Biochemist: The target is Psb28, a photosystem II protein. Its sequence is: MKAVIQFIKGIEETTIPIINITRSTDGSTGTATFTFEDASIFYTIVSPESEITGMFLIDKEGTLSTRDINAKFIQGKPKTLQAIYIMKNAEAWDRFMRFMERYSDENDLTFIRA

The starting minibinder is: QRRRLSRAERLRRRLERIRRAIRRELGEELHHTEPKPGSPGEAERAARVLESKIEHLREDPRYREVLRRQ

The predicted pose of the binder on its target:
């Protein structure tokens, strides 16, 4: 199963986000900020009932999710989605890192770790 | 002929200084992504991505003061 990002279940987000990830040096917390400029989901929704309520990070191990998401509109058009994913312990960090390695591999990104 | 750093390489050096400042002053490690090397136009795409990453870090309340000193 490919590593994918979805905002609406079943619809793959194809825009590659800008991703910044920080971790405390003691490993107790981590934060990932995803920024999608011109997210593809803005151009694929035909039903007005569909709402973006979160971001789903999906790979062969399952689904990670966050509801911390914000859209920015310019001239009435949606332009940017920003999502924040919090890692509260080392196990969450390790799981997120496995998603990031798979996603980067599959989307022609170099993932640069500190 | 002079050797010149690309715009992306200059921005990577700036991001590396930012990474060091965040680790030194705040005890946090920064990780990030870049477009994979090797395609036409990669350097310009990488430069845009790196600029955006730096801008987002400079505007982030957690890092704003540390990065102002840079």
């Amino acid at each position: 199963m490919k590593a994918v990002i979805q905002f609406i279940k079943g619809i793959e987000e194809t825009t590659i986000p800008i991703i910044n990830i920080t971790r405390s040096t003691d490993g107790s917390t981590g934060t990932a900020t995803f920024t999608f400029e011109d997210a593809s989901i803005f151009y694929t929704i035909v039903s007005p009932e569909s709402e973006i309520t979160g971001m789903f990070l999906i790979d062969k191990e399952g689904t990670l999710s966050t509801r911390d998401i914000n859209a920015k509109f310019i001239q009435g058009k949606p332009k940017t989605l920003q999502a924040i994913y919090i890692m509260k312990n080392a196990e969450a960090w390790d799981r997120f890192m496995r998603f990031m390695e798979r996603y980067s591999d599959e989307n022609d990104l170099t993932f640069i770790r500190a | 002929q002079r050797r010149r750093l690309s715009r992306a390489e200059r921005l990577r050096r700036r991001l590396e200084r930012i990474r060091r400042a965040i680790r030194r002053e705040l005890g946090e490690e920064l990780h990030h992504t870049e477009p994979k090397p090797g395609s036409p136009g990669e350097a310009e795409r990488a430069a845009r991505v790196l600029e955006s990453k730096i801008e987002h870090l400079r505007e982030d309340p957690r890092y704003r003061e540390v990065l102002r000193r840079q």

Where do they meet?

Structural biologist: A binder strand pairs with two target strands, around target I21 and I112, and a binder helix lies alongside. All structures and binding outcomes here are computed, with no measurement to confirm them.

Biochemist: In the model, do G27D, E28Q, P35M and K36F together tighten or loosen the complex?

Structural biologist: They loosen it greatly, leaving no reliable predicted pose. Binder G27 and K36 originally make backbone hydrogen bonds with target T25 and D108, so both ends of the strand may be disturbed.

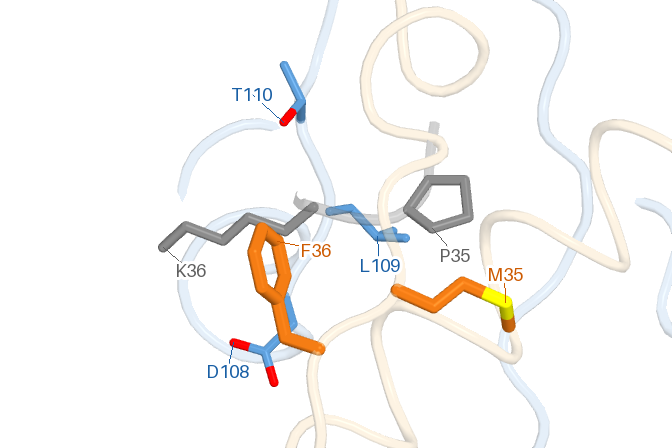
K36F and P35M laid onto the earlier pose near target D108, L109 and T110, with old side chains gray, new ones orange and target residues blue. Only one of the repeated predictions is pictured each time, with dashes for its possible hydrogen bonds; the text follows the consensus of the predictions, so the two can differ.

Biochemist: Does H31Y help or hurt?

Structural biologist: Neither, by prediction. Both rings rest against target I21, W93, F111 and R113, suggesting that either suits this largely hydrophobic patch. The starting design remains the incumbent.

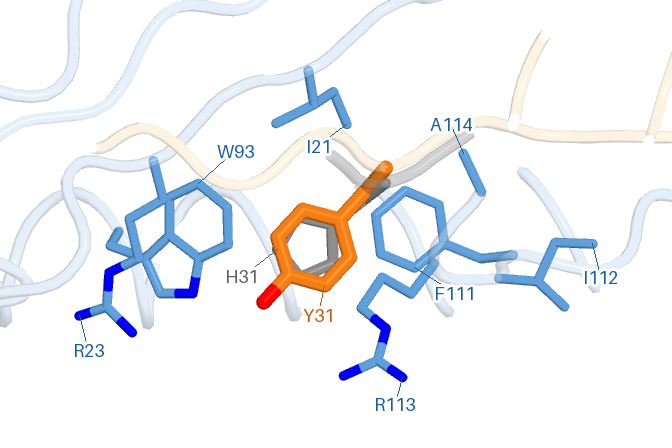
H31Y beside target I21, W93, F111 and R113.

Biochemist: Is binding lower or higher after R19W and E29Y?

Structural biologist: Predicted binding is much lower. Binder R19 originally grazes target A114, while binder E29 pairs with target R23. The variant cannot be placed reliably, so contacts don't explain the loss.

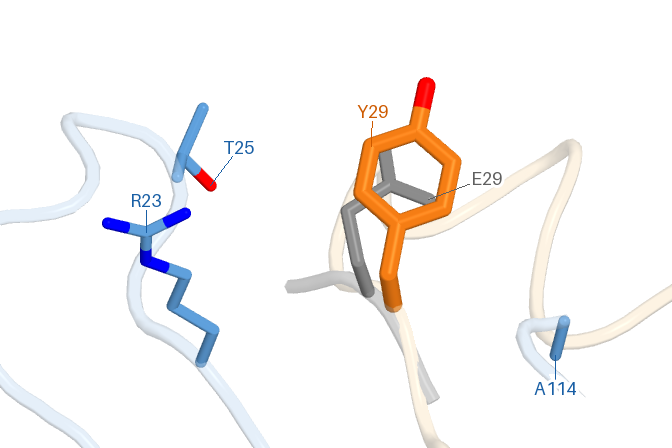
E29Y near target R23, T25 and A114.

Biochemist: Is the variant with H32F and E34M a weaker or stronger partner?

Structural biologist: Weaker, the model suggests, with its position uncertain. Both original side chains lie against target I112, so a hydrophobic neighbour apparently doesn't guarantee that greasier replacements fit.

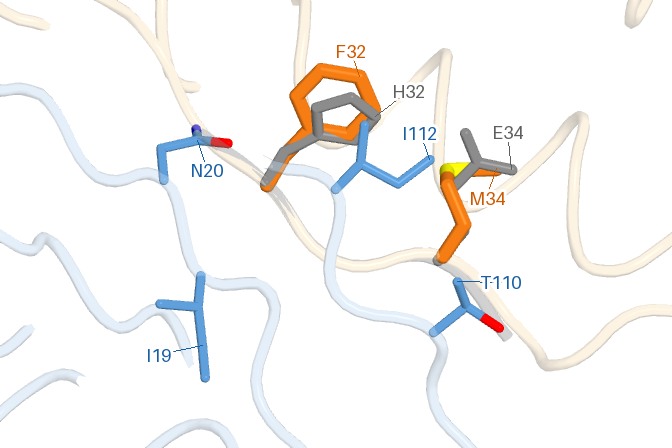
H32F and E34M near target T110 and I112.

Biochemist: What do L30W and H31M do to the strength of the complex?

Structural biologist: They weaken it in the prediction, and no clear pose emerges. Tryptophan may crowd target T22, or methionine may poorly replace the ring against target W93.

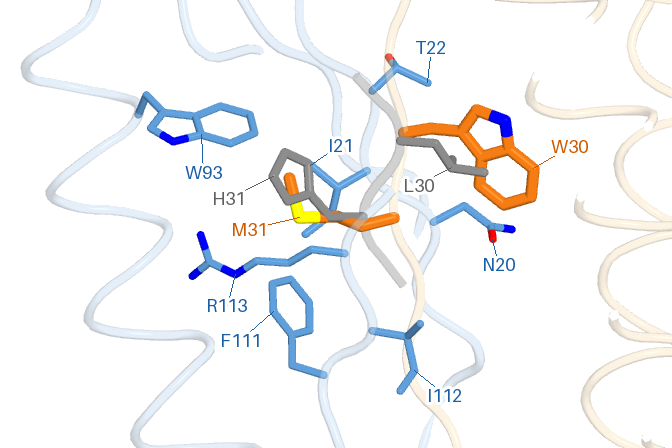
H31M and L30W near target I21, T22 and W93.

Biochemist: Should I expect E28W and H31I to leave binding intact, or alter it?

Structural biologist: Expect it to worsen, with no dependable pose. Losing the acid beside target R23 could matter, as could losing the ring beside target W93.

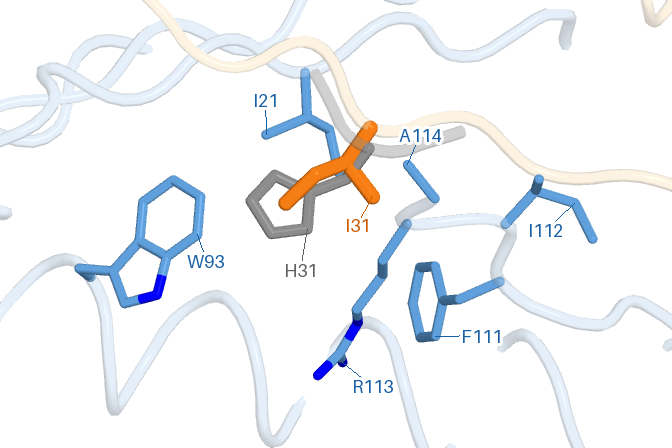
H31I beside target I21, W93 and F111.

Biochemist: Do E34I and Y63E tighten or loosen the modelled complex?

Structural biologist: They loosen it sharply, and the predicted placement becomes unreliable. Binder E34 originally touches target I112, and binder Y63 both hydrogen-bonds to and rests on target T22, a double role glutamate may not fill.

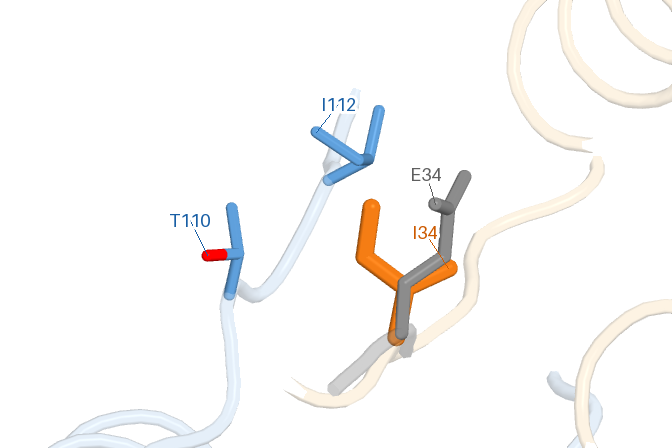
E34I beside target T110 and I112.

Biochemist: Do P35A and S52T help or hurt?

Structural biologist: They hurt predicted binding and leave the pose unresolved. The original residues only brush the target, around L109 and I18 respectively, so contacts explain little. Proline's rigidity might matter.

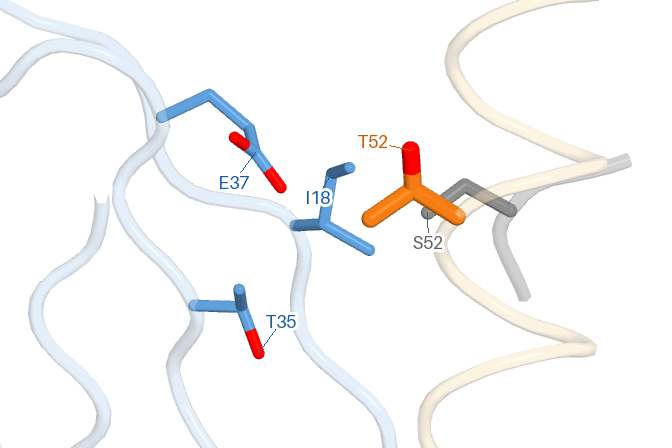
S52T near target I18, T35 and E37.

Biochemist: Is binding lower or higher after H31F and K53S?

Structural biologist: Higher, by prediction, making this the incumbent. Phenylalanine stays against target I21, W93 and R113. On the helix, serine hydrogen-bonds to target N20, replacing lysine's contacts with target I18, I19 and N20. Binder T33 gains backbone pairing with target I19, and binder R48 a salt bridge with target E37. Neither change can take sole credit.

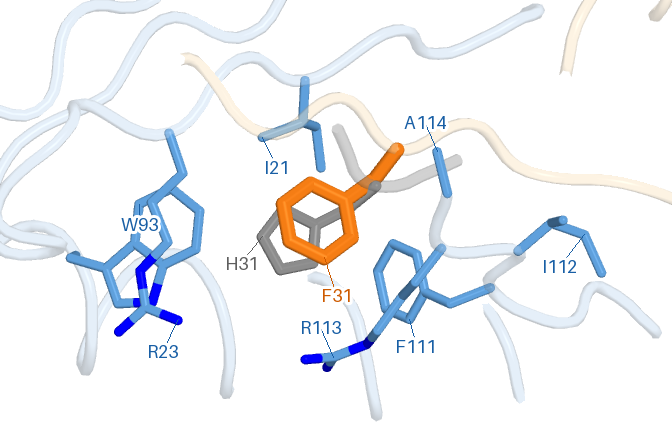
H31F beside target I21, W93 and R113.

Biochemist: Is the L30V variant a weaker or stronger partner?

Structural biologist: Apparently neither, in the model. Valine scarcely reaches target T22, where leucine rests, suggesting that contact contributes little. Leucine stays.

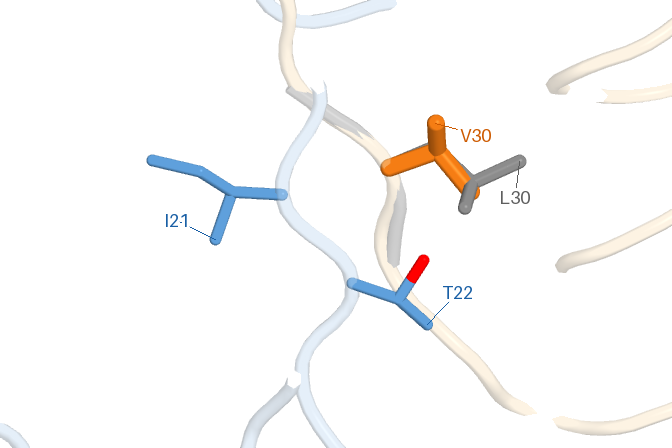
L30V near target I21 and T22.

Biochemist: What does H32V do to the strength of the complex?

Structural biologist: It strengthens the modelled complex and is kept. Valine retains the backbone bond to target I112 but loses histidine's packing there, while binder G27 regains backbone pairing with target T25. Valine's preference for strands may steady the segment.

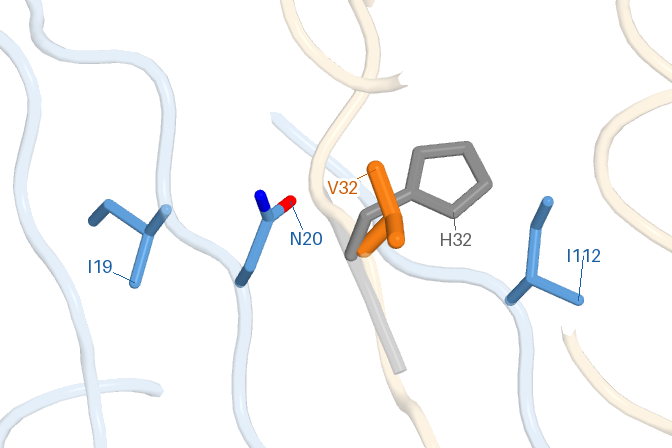
H32V near target I19, N20 and I112.

Biochemist: Should I expect L30V, V32S, V49I and L57Q to leave binding intact?

Structural biologist: Expect it to be far worse. Binder I49 gains packing against target I18, but binder Q57 largely loses target N20, and binder R62 loses target T31. Serine keeps the backbone bond to target I112, though it may support the strand less well.

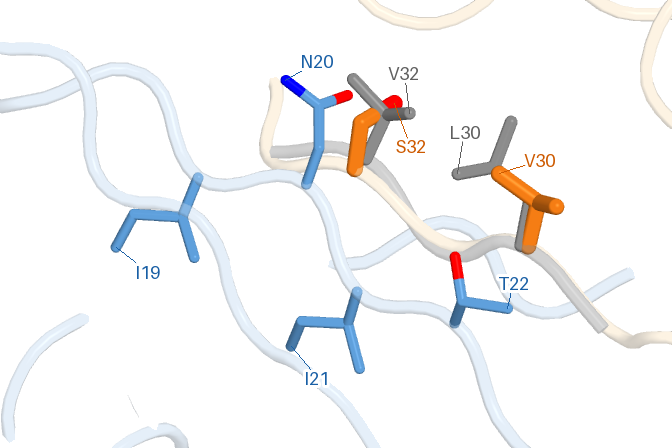
V32S and L30V near target I19, N20, I21 and T22.

Biochemist: Does F31Y tighten or loosen the complex?

Structural biologist: Neither; modelled binding is about the same. The ring still meets target I21, W93 and R113, though no longer F111, and the hydroxyl seems to add nothing. Phenylalanine stays this round.

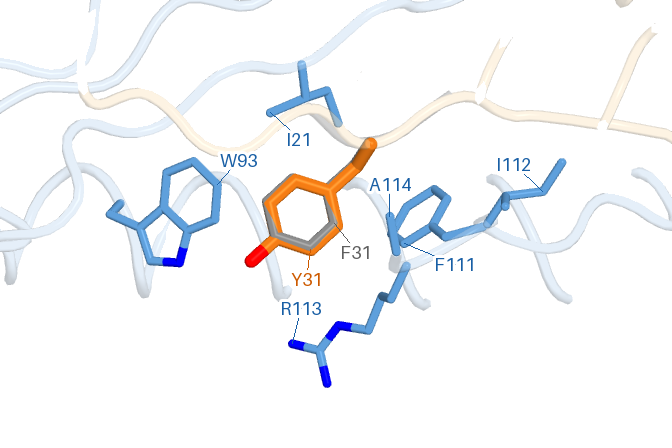
F31Y beside target I21, W93, F111 and R113.

Biochemist: Does L30P help or hurt?

Structural biologist: Neither, by prediction, so the incumbent stands. Proline only skims target I21 and T22, again suggesting that leucine's packing is dispensable. Proline often disrupts strands, but seems tolerated here.

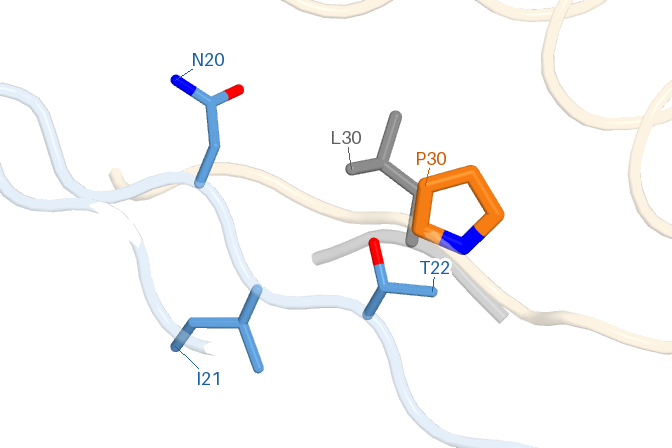
L30P near target N20, I21 and T22.

Biochemist: Is binding lower or higher after L30Y, E34W, K36H and R62L?

Structural biologist: Far lower in the prediction, without a trustworthy pose. Large rings may crowd the strand near target T22 and I112, and leucine cannot reproduce arginine's side-chain hydrogen bond to target T31.

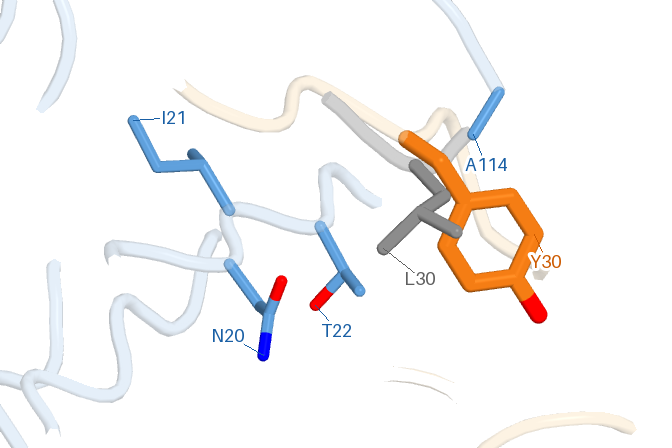
L30Y near target N20, I21, T22 and A114.

Biochemist: Is the T33V variant a weaker or stronger partner?

Structural biologist: Stronger, the model suggests, and it becomes the incumbent. Swapping hydroxyl for methyl gives up a side-chain hydrogen bond to target I19, but keeps the backbone pairing and adds target L109 to the packing against I19 and F111. This pocket seems to prefer nonpolar groups.

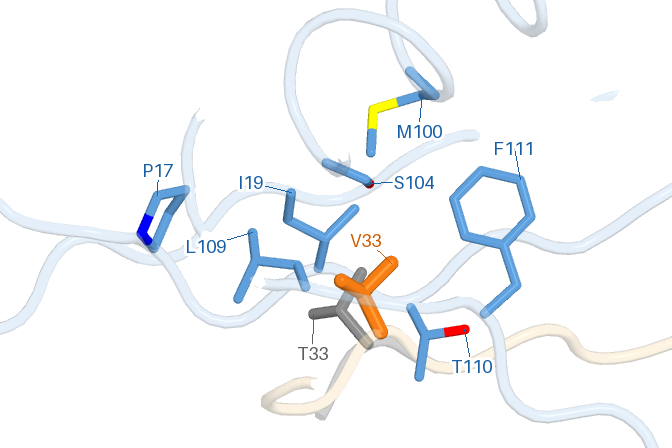
T33V beside target I19, L109 and F111.

Biochemist: What do E16M and V33Y do to the strength of the complex?

Structural biologist: Nothing notable is predicted, so neither is kept. Methionine newly reaches target R113 and A114. Tyrosine extends to target I21, M100 and S104 but leaves L109, and binder F31 loses target R113. Broader contact need not be better.

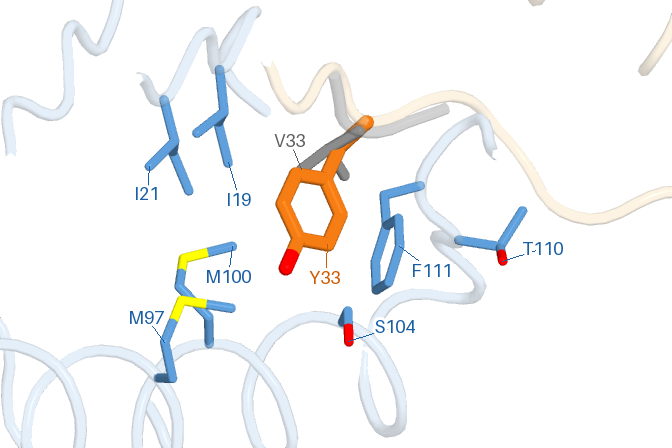
V33Y beside target I19, I21, M100, S104 and F111.

Biochemist: Should I expect E29D, F31Y, V33A and R48H to leave binding intact?

Structural biologist: Expect it to improve, and all four are kept. The three strand positions retain their backbone bonds, and alanine still touches target I19 and F111, though not L109. Binder H48 hydrogen-bonds to target E37, where the incumbent's arginine has no steady contact, and binder R62 hydrogen-bonds to target T31. Those bonds may contribute, but this round isolates no cause.

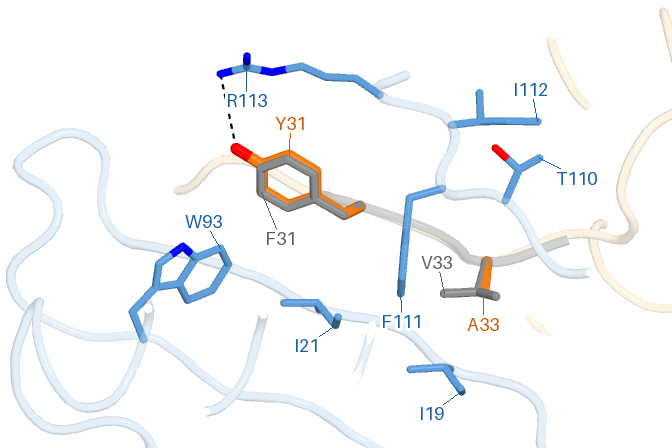
F31Y and V33A near target I19, I21, W93 and F111.

Biochemist: Does E34L tighten or loosen the complex?

Structural biologist: Neither, in the model. Like glutamate, leucine pairs with the backbone of target T110 and leans on I112, so the charge seems unnecessary. Glutamate stays.

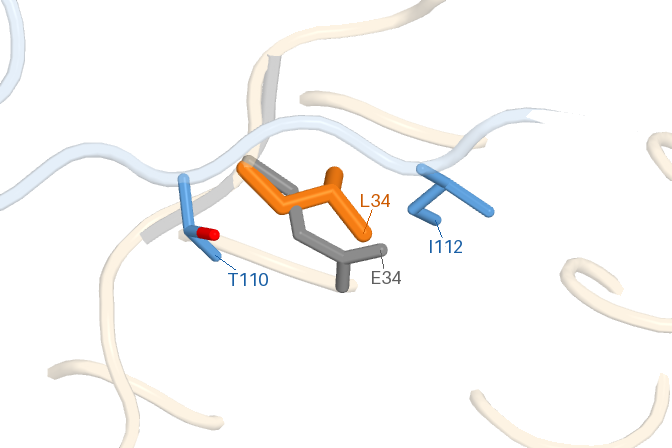
E34L beside target T110 and I112.

Biochemist: Which design is best overall?

Structural biologist: The one carrying E29D, H31Y, H32V, T33A, R48H and K53S, predicted to bind far better than the start: QRRRLSRAERLRRRLERIRRAIRRELGEDLYVAEPKPGSPGEAERAAHVLESSIEHLREDPRYREVLRRQ

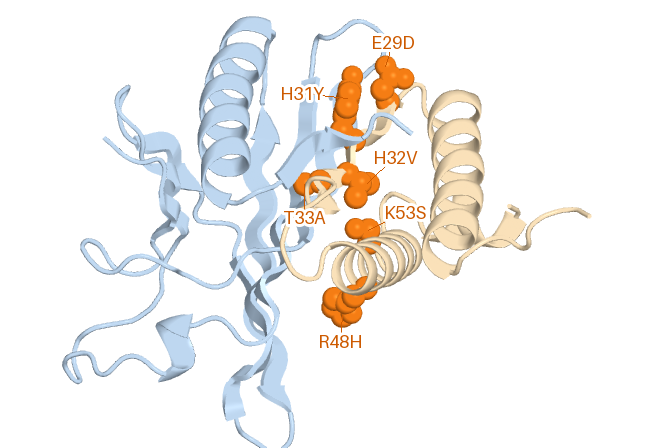
The whole final complex, with the target pale blue, the binder pale orange and side chains that differ from the start as orange spheres.

Biochemist: What does this target want from a binder?

Structural biologist: The predictions favor a strand paired on both edges: binder positions 29, 31 and 33 with target R23, I21 and I19, and binder positions 32, 34 and 36 with target I112, T110 and D108.

They favor an aromatic ring at binder position 31 against target W93, and valine at 32. At binder position 33, facing target I19 and F111, valine beats threonine and alanine serves in combination, while tyrosine shows no evident benefit. Binder position 30 tolerates valine or proline, and 34 tolerates leucine. Around the strand, the favored design uses hydrogen-bonding side chains: binder H48, S53, R62 and Y63 meet target E37, N20, T31 and T22, respectively.

The predictions disfavor combinations that put bulky rings at binder positions 28, 29, 30, 32 or 34, remove the ring at 31, or replace G27, P35, K36, R62 or Y63. Those losses all come from grouped changes, so blame on any single position remains uncertain.